Designing a nanobody against Mesorhizobium avidin

This site on avidin from Mesorhizobium presents mixed chemistry: strands with backbone groups available for hydrogen bonding, bulky tryptophans, a polar loop, and charges of both signs. A nanobody has to cover the nonpolar surfaces while finding partners for the polar groups it takes out of water. All structures and binding changes here are computed predictions, not laboratory measurements.

Target sequence: MFSWKGTWRNQYGSVVIIDDDSEGLIRGVFKTALPDSSFSGMEVPLHGAAHGDVIGFTSAASGKTGPAAVSYTGIFRDGKIEMLWHTVAGLALSAEAEGEPAKLTTVGTWRAFGTSLDTFERVD

Starting nanobody: QLQLVESGGGLVQAGGSMRLSCAASRNSDFAYMGWHRQAPGKQRELVAKINVLSADYADSVKGRFTISRDNTKNTVYLQMNSLKVEDTAVYYCAAIGAHFYIEYWGQGTQVTVSS

The two are predicted to dock like this:
Amino acid sequence: MFSWKGTWRNQYGSVVIIDDDSEGLIRGVFKTALPDSSFSGMEVPLHGAAHGDVIGFTSAASGKTGPAAVSYTGIFRDGKIEMLWHTVAGLALSAEAEGEPAKLTTVGTWRAFGTSLDTFERVD
Amino acid sequence: QLQLVESGGGLVQAGGSMRLSCAASRNSDFAYMGWHRQAPGKQRELVAKINVLSADYADSVKGRFTISRDNTKNTVYLQMNSLKVEDTAVYYCAAIGAHFYIEYWGQGTQVTVSS
């Protein structure tokens, strides 16, 4: 019987741990493996919903770049979750150049949103 | 740490073409990659950006410039056709990291369009 519960890892090593999928409700935590994430080394709560082979969830927290949110929508097929995600923040941290400090800047709508695709595979 | 490195700039006659490249120094999950430019005395402006779903362009370059990304996902290109003197600027590669908005910029490459 299929359950969303467990640990799922994407192509970069980041993990989604789903603790509860009761009544189609999703709860868990997200841990990024990306060193360039403002949440590197953190566990960020997530919540959402699932029905059949589709799932959606959101995390929001404050890290190095201030408040940010990420949302995922995905479909389970061929043993993995194919995920489309969107992010939003009002601030961005400029990546450190060699010998220069990082800079936190206000960003307008054009730069405030991002989108990409991840693939998650169960690892437990 | 992660660096974006531009290449391909230089001098070109009006009406000509040029291709810029930008490579990230390691594999990373980017919410988008793209190009901005800054002409002397002007603010840095968007030229084009690309994510996994679509590409977007500034109105001033639509139909003349094409952004593309290779399947290794860490190199982005800007093909610039029908170049005008007004396209003269330092062109900067930019990328924004997945989740929670760390923004990377290249050091820039000069494009000069002569009449």

Numbering is sequential along each chain and follows no antibody scheme. At the start, the binder's CDR1 lies against target Y12 and W85, and its CDR2 covers target W110 and the strand around T115. CDR3 reaches from the target's D36 loop to the strand around L93. Each variant is made from the best design so far and compared with it.

Binding after D29N is predicted to be stronger. In CDR1, D29 rests against target Y12 and hydrogen bonds to S116, but its negative charge sits close to target D118. Asparagine is nearly the same shape, is neutral, and can donate hydrogen bonds. It keeps the Y12 and S116 contacts, bonds to D118 and reaches target W85, so the gain probably comes from turning a repulsion into an attraction. D29N is carried forward.

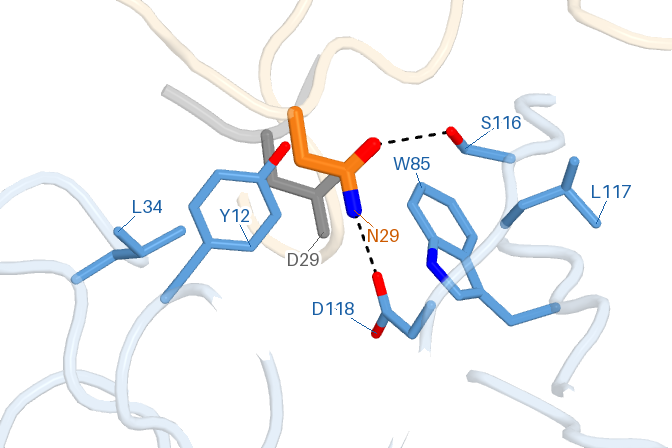
D29N, with the old side chain in gray, the new one in orange, and target residues including Y12, W85, S116 and D118 in blue. Only one of the repeated predictions is pictured each time, with dashes for its possible hydrogen bonds; some don't hold up in repeat predictions, and the text doesn't count them.

If A98I is applied to the binder, predicted binding drops sharply. The methyl group of A98, in CDR3, sits against target W85. With isoleucine there is no reliable model of the complex, so the new contacts are unknown. A branched side chain may simply be too large for the space beside the indole ring. A98 stays.

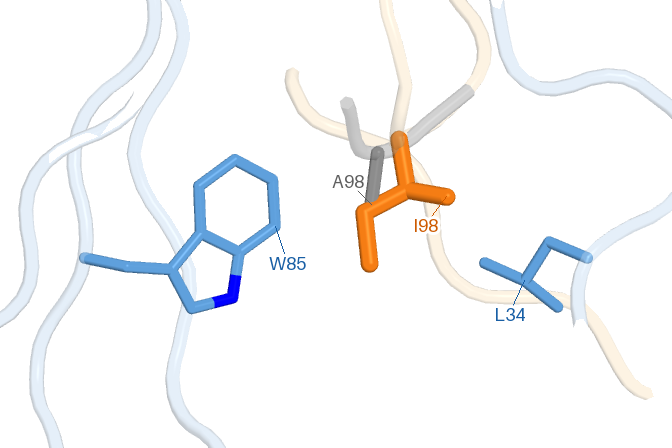
A98I beside target L34 and W85.

Under E103W, modelled binding to the target is worse. E103 in CDR3 pairs its backbone with target L93, hydrogen bonds to S94 and forms a salt bridge with R111. The tryptophan variant cannot be placed with confidence. A large neutral ring cannot supply the salt bridge, which is a plausible cause, and the glutamate is kept.

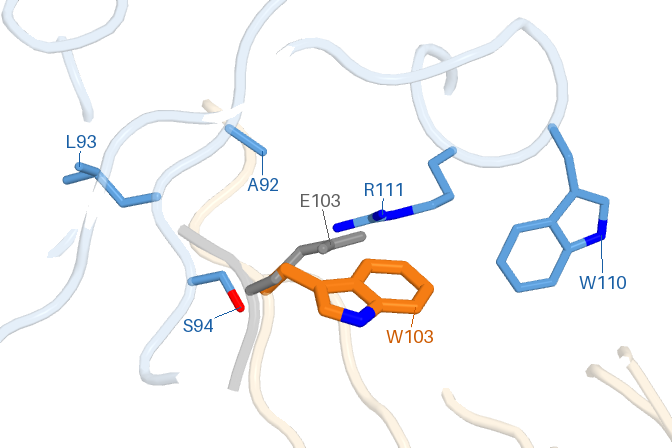
E103W near target L93, S94, W110 and R111.

With L53G, the binder is expected to grip the target far less well. L53 in CDR2 lies against target L84 and T115, and the glycine variant has no dependable bound arrangement. Glycine removes the hydrophobic side chain and loosens the backbone, and either effect could account for the loss. L53 stays.

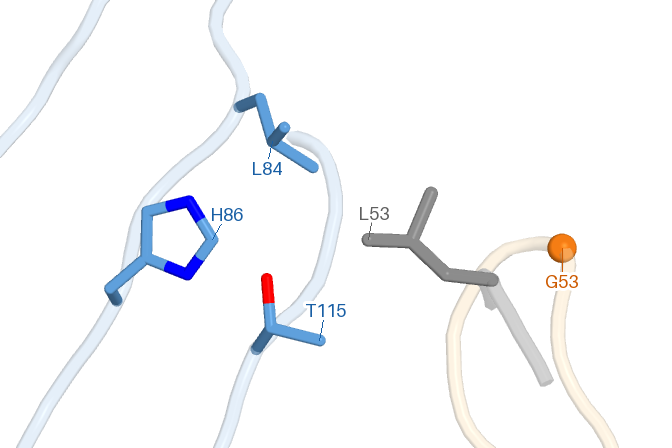
L53G with target L84, H86 and T115.

Predicted binding after R26W and Y104R is about the same. In CDR1, tryptophan trades the salt bridge between binder R26 and target D36 for a hydrogen bond and packing there. In CDR3, Y104 also bonds to and lies against D36, whereas arginine finds no lasting partner. New contacts from binder N27 to target Y12 and binder H99 to target S38 may offset the losses. Neither substitution is kept.

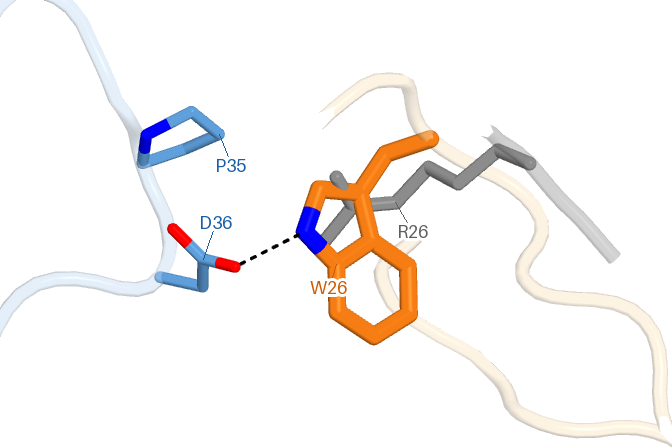
R26W beside target P35 and D36.

If E103R is applied, computed binding falls steeply. This puts a positive charge where the CDR3 glutamate pairs with target R111, and the modelled complex becomes too uncertain to read. Repulsion is a reasonable inference, and it fits neutral tryptophan doing less harm at the same position. The design retains E103.

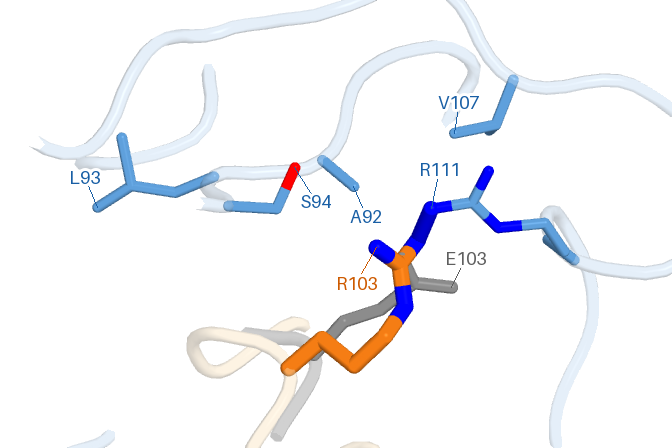
E103R near target L93, S94, V107 and R111.

Under Y57I, predicted binding is essentially unaffected. Y57 in CDR2 only grazes target W110, and isoleucine makes no persistent contact. The ring appears to contribute little at this edge of the interface, but replacing it brings no benefit, so the substitution is set aside.

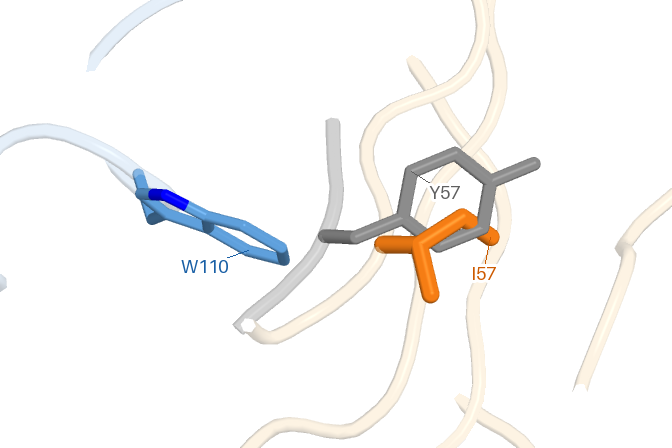
Y57I near target W110.

With N29H, the binder's modelled grip is weaker. N29 fits against target Y12 and W85 while hydrogen bonding to S116 and D118. Histidine is also polar, but its larger ring may be unable to reproduce the amide's geometry. The variant yields no trustworthy placement to check this against, and asparagine stays.

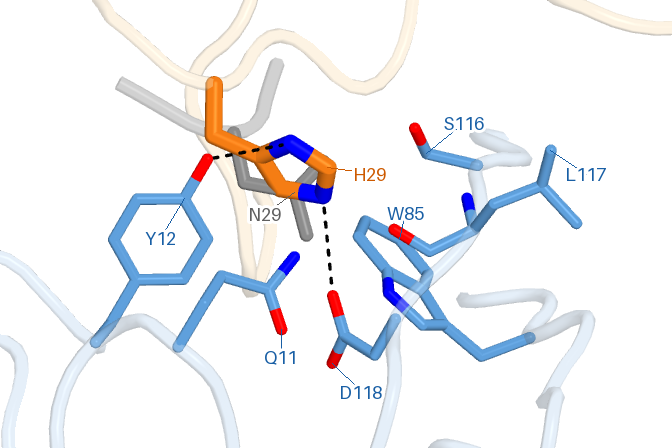
N29H among target Y12, W85, S116 and D118.

Binding after N51D and Y101G is predicted to be stronger. In CDR2, aspartate keeps the asparagine's contact with target T115 and adds a hydrogen bond to its backbone. In CDR3, Y101 bonds to target T87 and the L93 backbone and lies against V88 and A89, whereas glycine merely brushes the D36 loop and T65. Elsewhere, binder Y32 and K49 gain bonds to the backbones of target R111 and F113, respectively, and binder L46 meets R111. Losing the ring may let the binder settle differently, though the effects of the two substitutions cannot be separated. Both are carried forward.

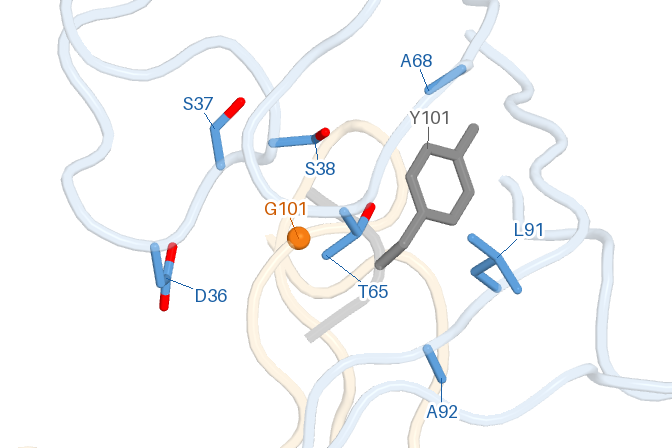
Y101G with target D36, S37, S38 and T65.

If I102V is applied, predicted binding stays about level. Both isoleucine and valine at this CDR3 position touch target D36 and pair with its backbone, which suggests that the extra carbon is dispensable. Binder S28 loses its hydrogen bond to D36 at no evident cost. The design keeps I102.

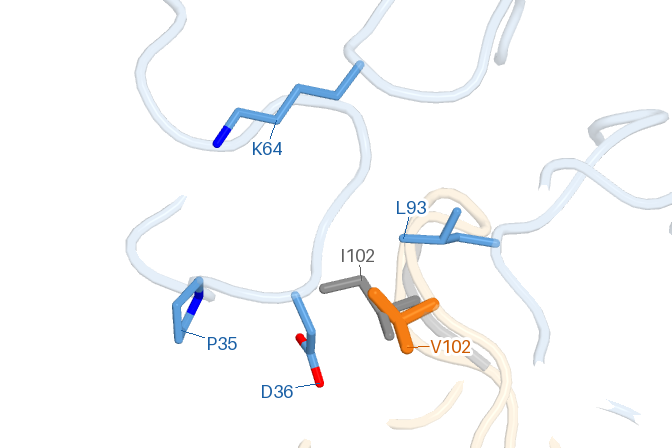
I102V near target P35, D36, K64 and L93.

Under V52A and G101A, computed binding is worse. V52 in CDR2 covers target T115, S116 and L117; alanine loses L117 but bonds to T115 through the backbone. In CDR3, A101 makes firmer contact than glycine with target S37 and S38 and pairs with the L93 backbone. Meanwhile, bonds from binder A98 to target S37 and binder W105 to target S94 disappear. Either reduced packing or a displaced CDR3 could be responsible, and both substitutions are dropped.

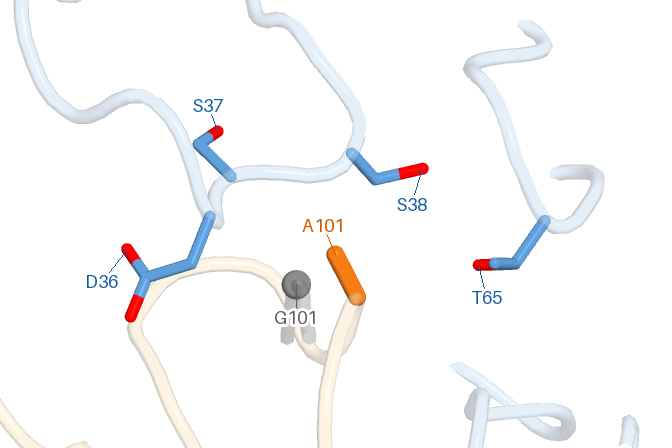
G101A beside target D36, S37, S38 and T65.

With K49S, the binder is expected to hold the target less well. The long CDR2 lysine donates hydrogen bonds to the backbone of target W110 and F113. Serine touches W110 but seems too short to make those bonds. Binder Y32 also loses its bond to target R111, and binder L46 its packing there, suggesting that lysine helps seat this face against the target helix. K49 stays.

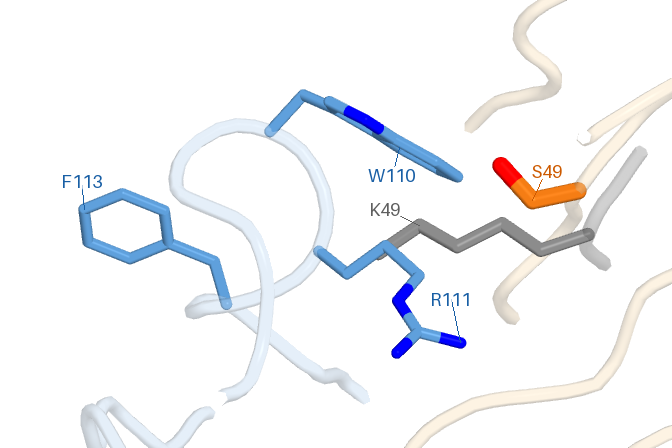
K49S with target W110, R111 and F113.

Modelled binding after S28N is about the same. S28 in CDR1 hydrogen bonds to target D36, while asparagine only skims it. As with I102V, this bond appears to be worth little, perhaps because water readily replaces it. The substitution is not kept.

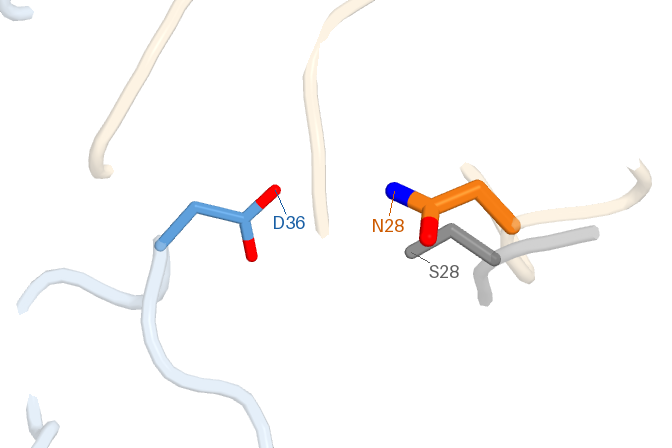
S28N beside target D36.

If K49Y and V52H are applied, predicted binding goes down a long way. Both lie in CDR2. Tyrosine rests on target W110 but, like serine, lacks the lysine's bonds to the target backbone. Histidine keeps the valine's contacts with target T115 and S116 and adds a backbone bond to T115, but loses L117. The missing lysine probably contributes, although the histidine's share is unknown. Neither is retained.

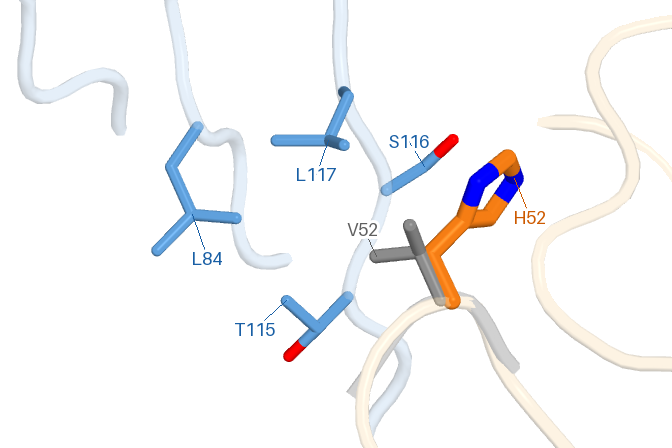
V52H near target L84, T115, S116 and L117.

Under V52A and G101L, modelled binding is worse. This time alanine keeps the valine's partners and adds the backbone bond to target T115. Leucine presses on target D36, S37, S38 and K64, in a region that glycine hardly touches. Binder A98 again loses its bond to target S37, while binder H99 and L46 lose contact with target F39 and R111, respectively. A side chain at binder position 101 may disturb its neighbours, but V52A could also explain the result. The pair is discarded.

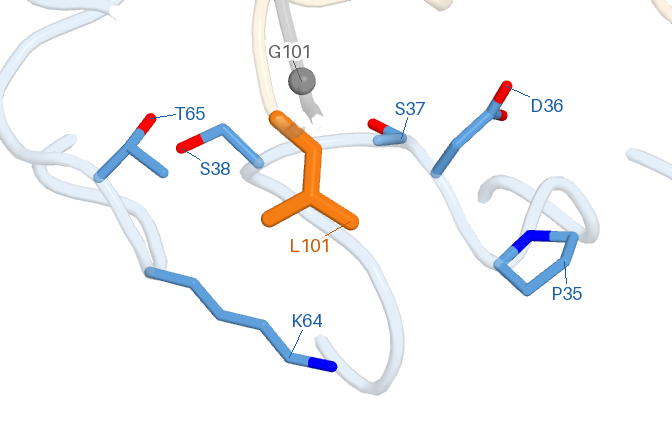
G101L among target D36, S37, S38 and K64.

With A58I and F100E, the binder is predicted to grip the target about as well as before. In CDR2, isoleucine rests against target W110, which alanine only just reaches. In CDR3, F100 lies against target T87, A89, R111 and A112 and bonds to T65 through its own backbone. Glutamate keeps the T65, T87 and A89 contacts, exchanges R111 and A112 for V88 and F113, and hydrogen bonds to the backbone of target F113 and G114. Nearby, the binder gains contacts with target A95 and loses some with S94. The new polar bonds may roughly repay the loss of the aromatic ring, though neither substitution is tested alone. Neither is carried forward.

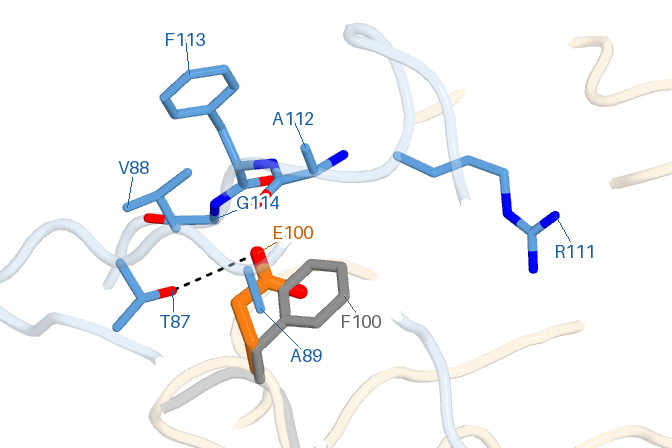
F100E among target T87, V88, A89, F113 and G114.

Binding after F30I and I102L is predicted to be weaker. Binder F30 in CDR1 makes only glancing contacts, and isoleucine retains just a light touch on target S116. In CDR3, leucine lies against target L93 and gives up the packing and backbone bond that I102 has with target D36. Since valine is tolerated, branching next to the backbone may help shape this loop, though a structural role for binder F30 is also possible. Neither substitution is kept.

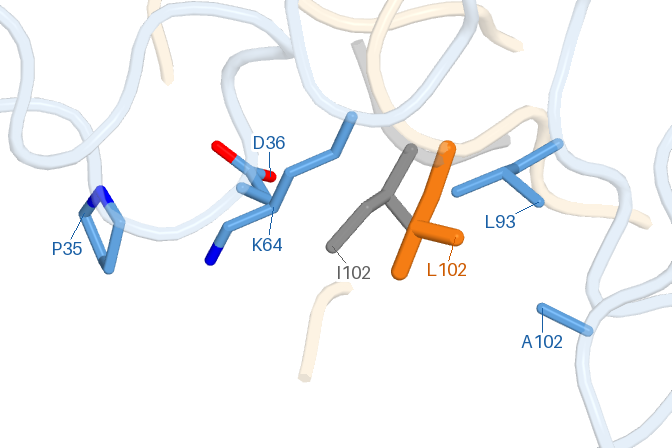
I102L near target P35, D36, K64 and L93.

If A31S is applied, predicted binding goes up by a large margin. Like alanine, serine at this CDR1 position sits against target W85 and pairs with the T115 backbone, although it no longer packs against G114. Its hydroxyl shows no new bond to the target, so the local contacts do not explain the gain. Elsewhere, binder R26 forms a salt bridge with target D36, binder A58 meets target W110, and the binder's F100 backbone bonds to target T87, while some other CDR3 contacts lapse. A broader adjustment of the fit is possible. A31S is carried forward.

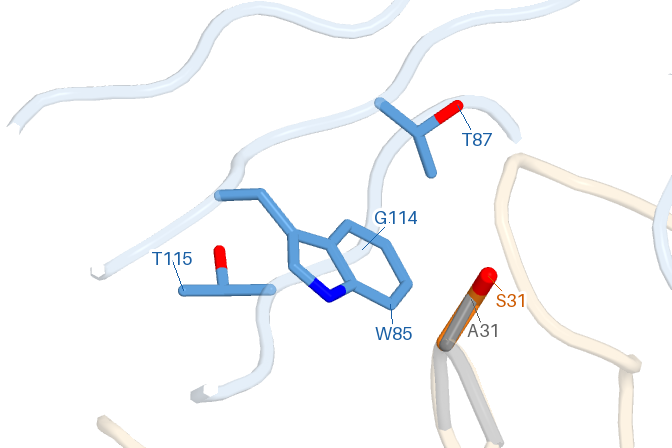
A31S beside target W85, T87, G114 and T115.

Under V52A alone, predicted binding is far worse. Alanine keeps the valine's contacts with target T115 and S116, and even adds L117 and a backbone bond to T115, so the immediate contacts offer no explanation. Farther away, some bonds form, but binder R26 loses its salt bridge, binder Y32 comes off target F113, and binder A58 leaves target W110. Valine's shape may set how the binder sits on the strand, which would fit the losses in every variant that replaces it. V52 stays.

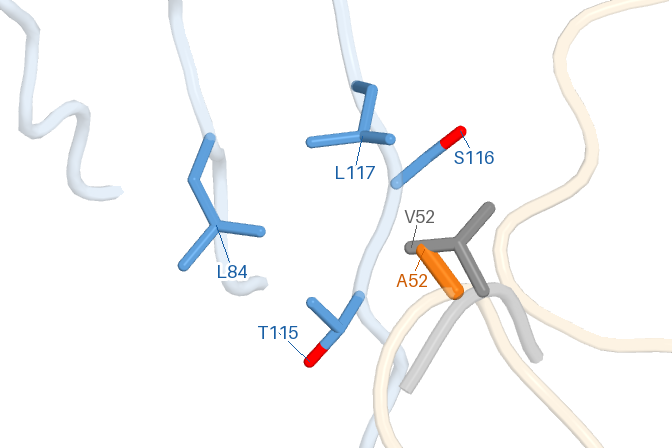
V52A with target L84, T115, S116 and L117.

The best design overall carries D29N, A31S, N51D and Y101G. It is predicted to bind far better than the starting nanobody, and its interface is modelled with confidence.

Final sequence: QLQLVESGGGLVQAGGSMRLSCAASRNSNFSYMGWHRQAPGKQRELVAKIDVLSADYADSVKGRFTISRDNTKNTVYLQMNSLKVEDTAVYYCAAIGAHFGIEYWGQGTQVTVSS

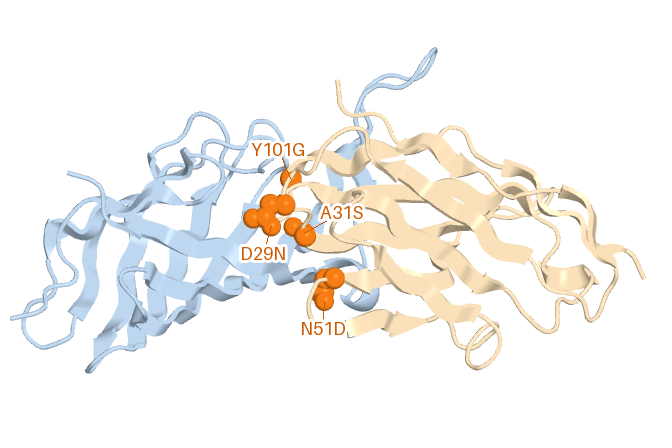
The final complex, with the target in pale blue, the binder in pale orange, and the side chains that differ from the start as orange spheres.

The predictions favor a binder that complements this target's charges and bonds to its backbone. That means a neutral amide at binder position 29 beside target D118, glutamate at 103 opposite target R111, and lysine at 49 reaching the backbone of target W110 and F113. Against target W85 they favor small side chains, with serine at binder position 31 and alanine at 98. Binder V52 and L53 supply aliphatic packing around target T115, while binder D51 and G101 are supported only as a pair. Binder positions 28 and 57 look more permissive, and 102 accepts valine. The changes to avoid are like charges facing target D118 or R111, bulkier residues at binder positions 29 and 98, loss of the charged side chains at 49 and 103, and trimming of 52 or 53.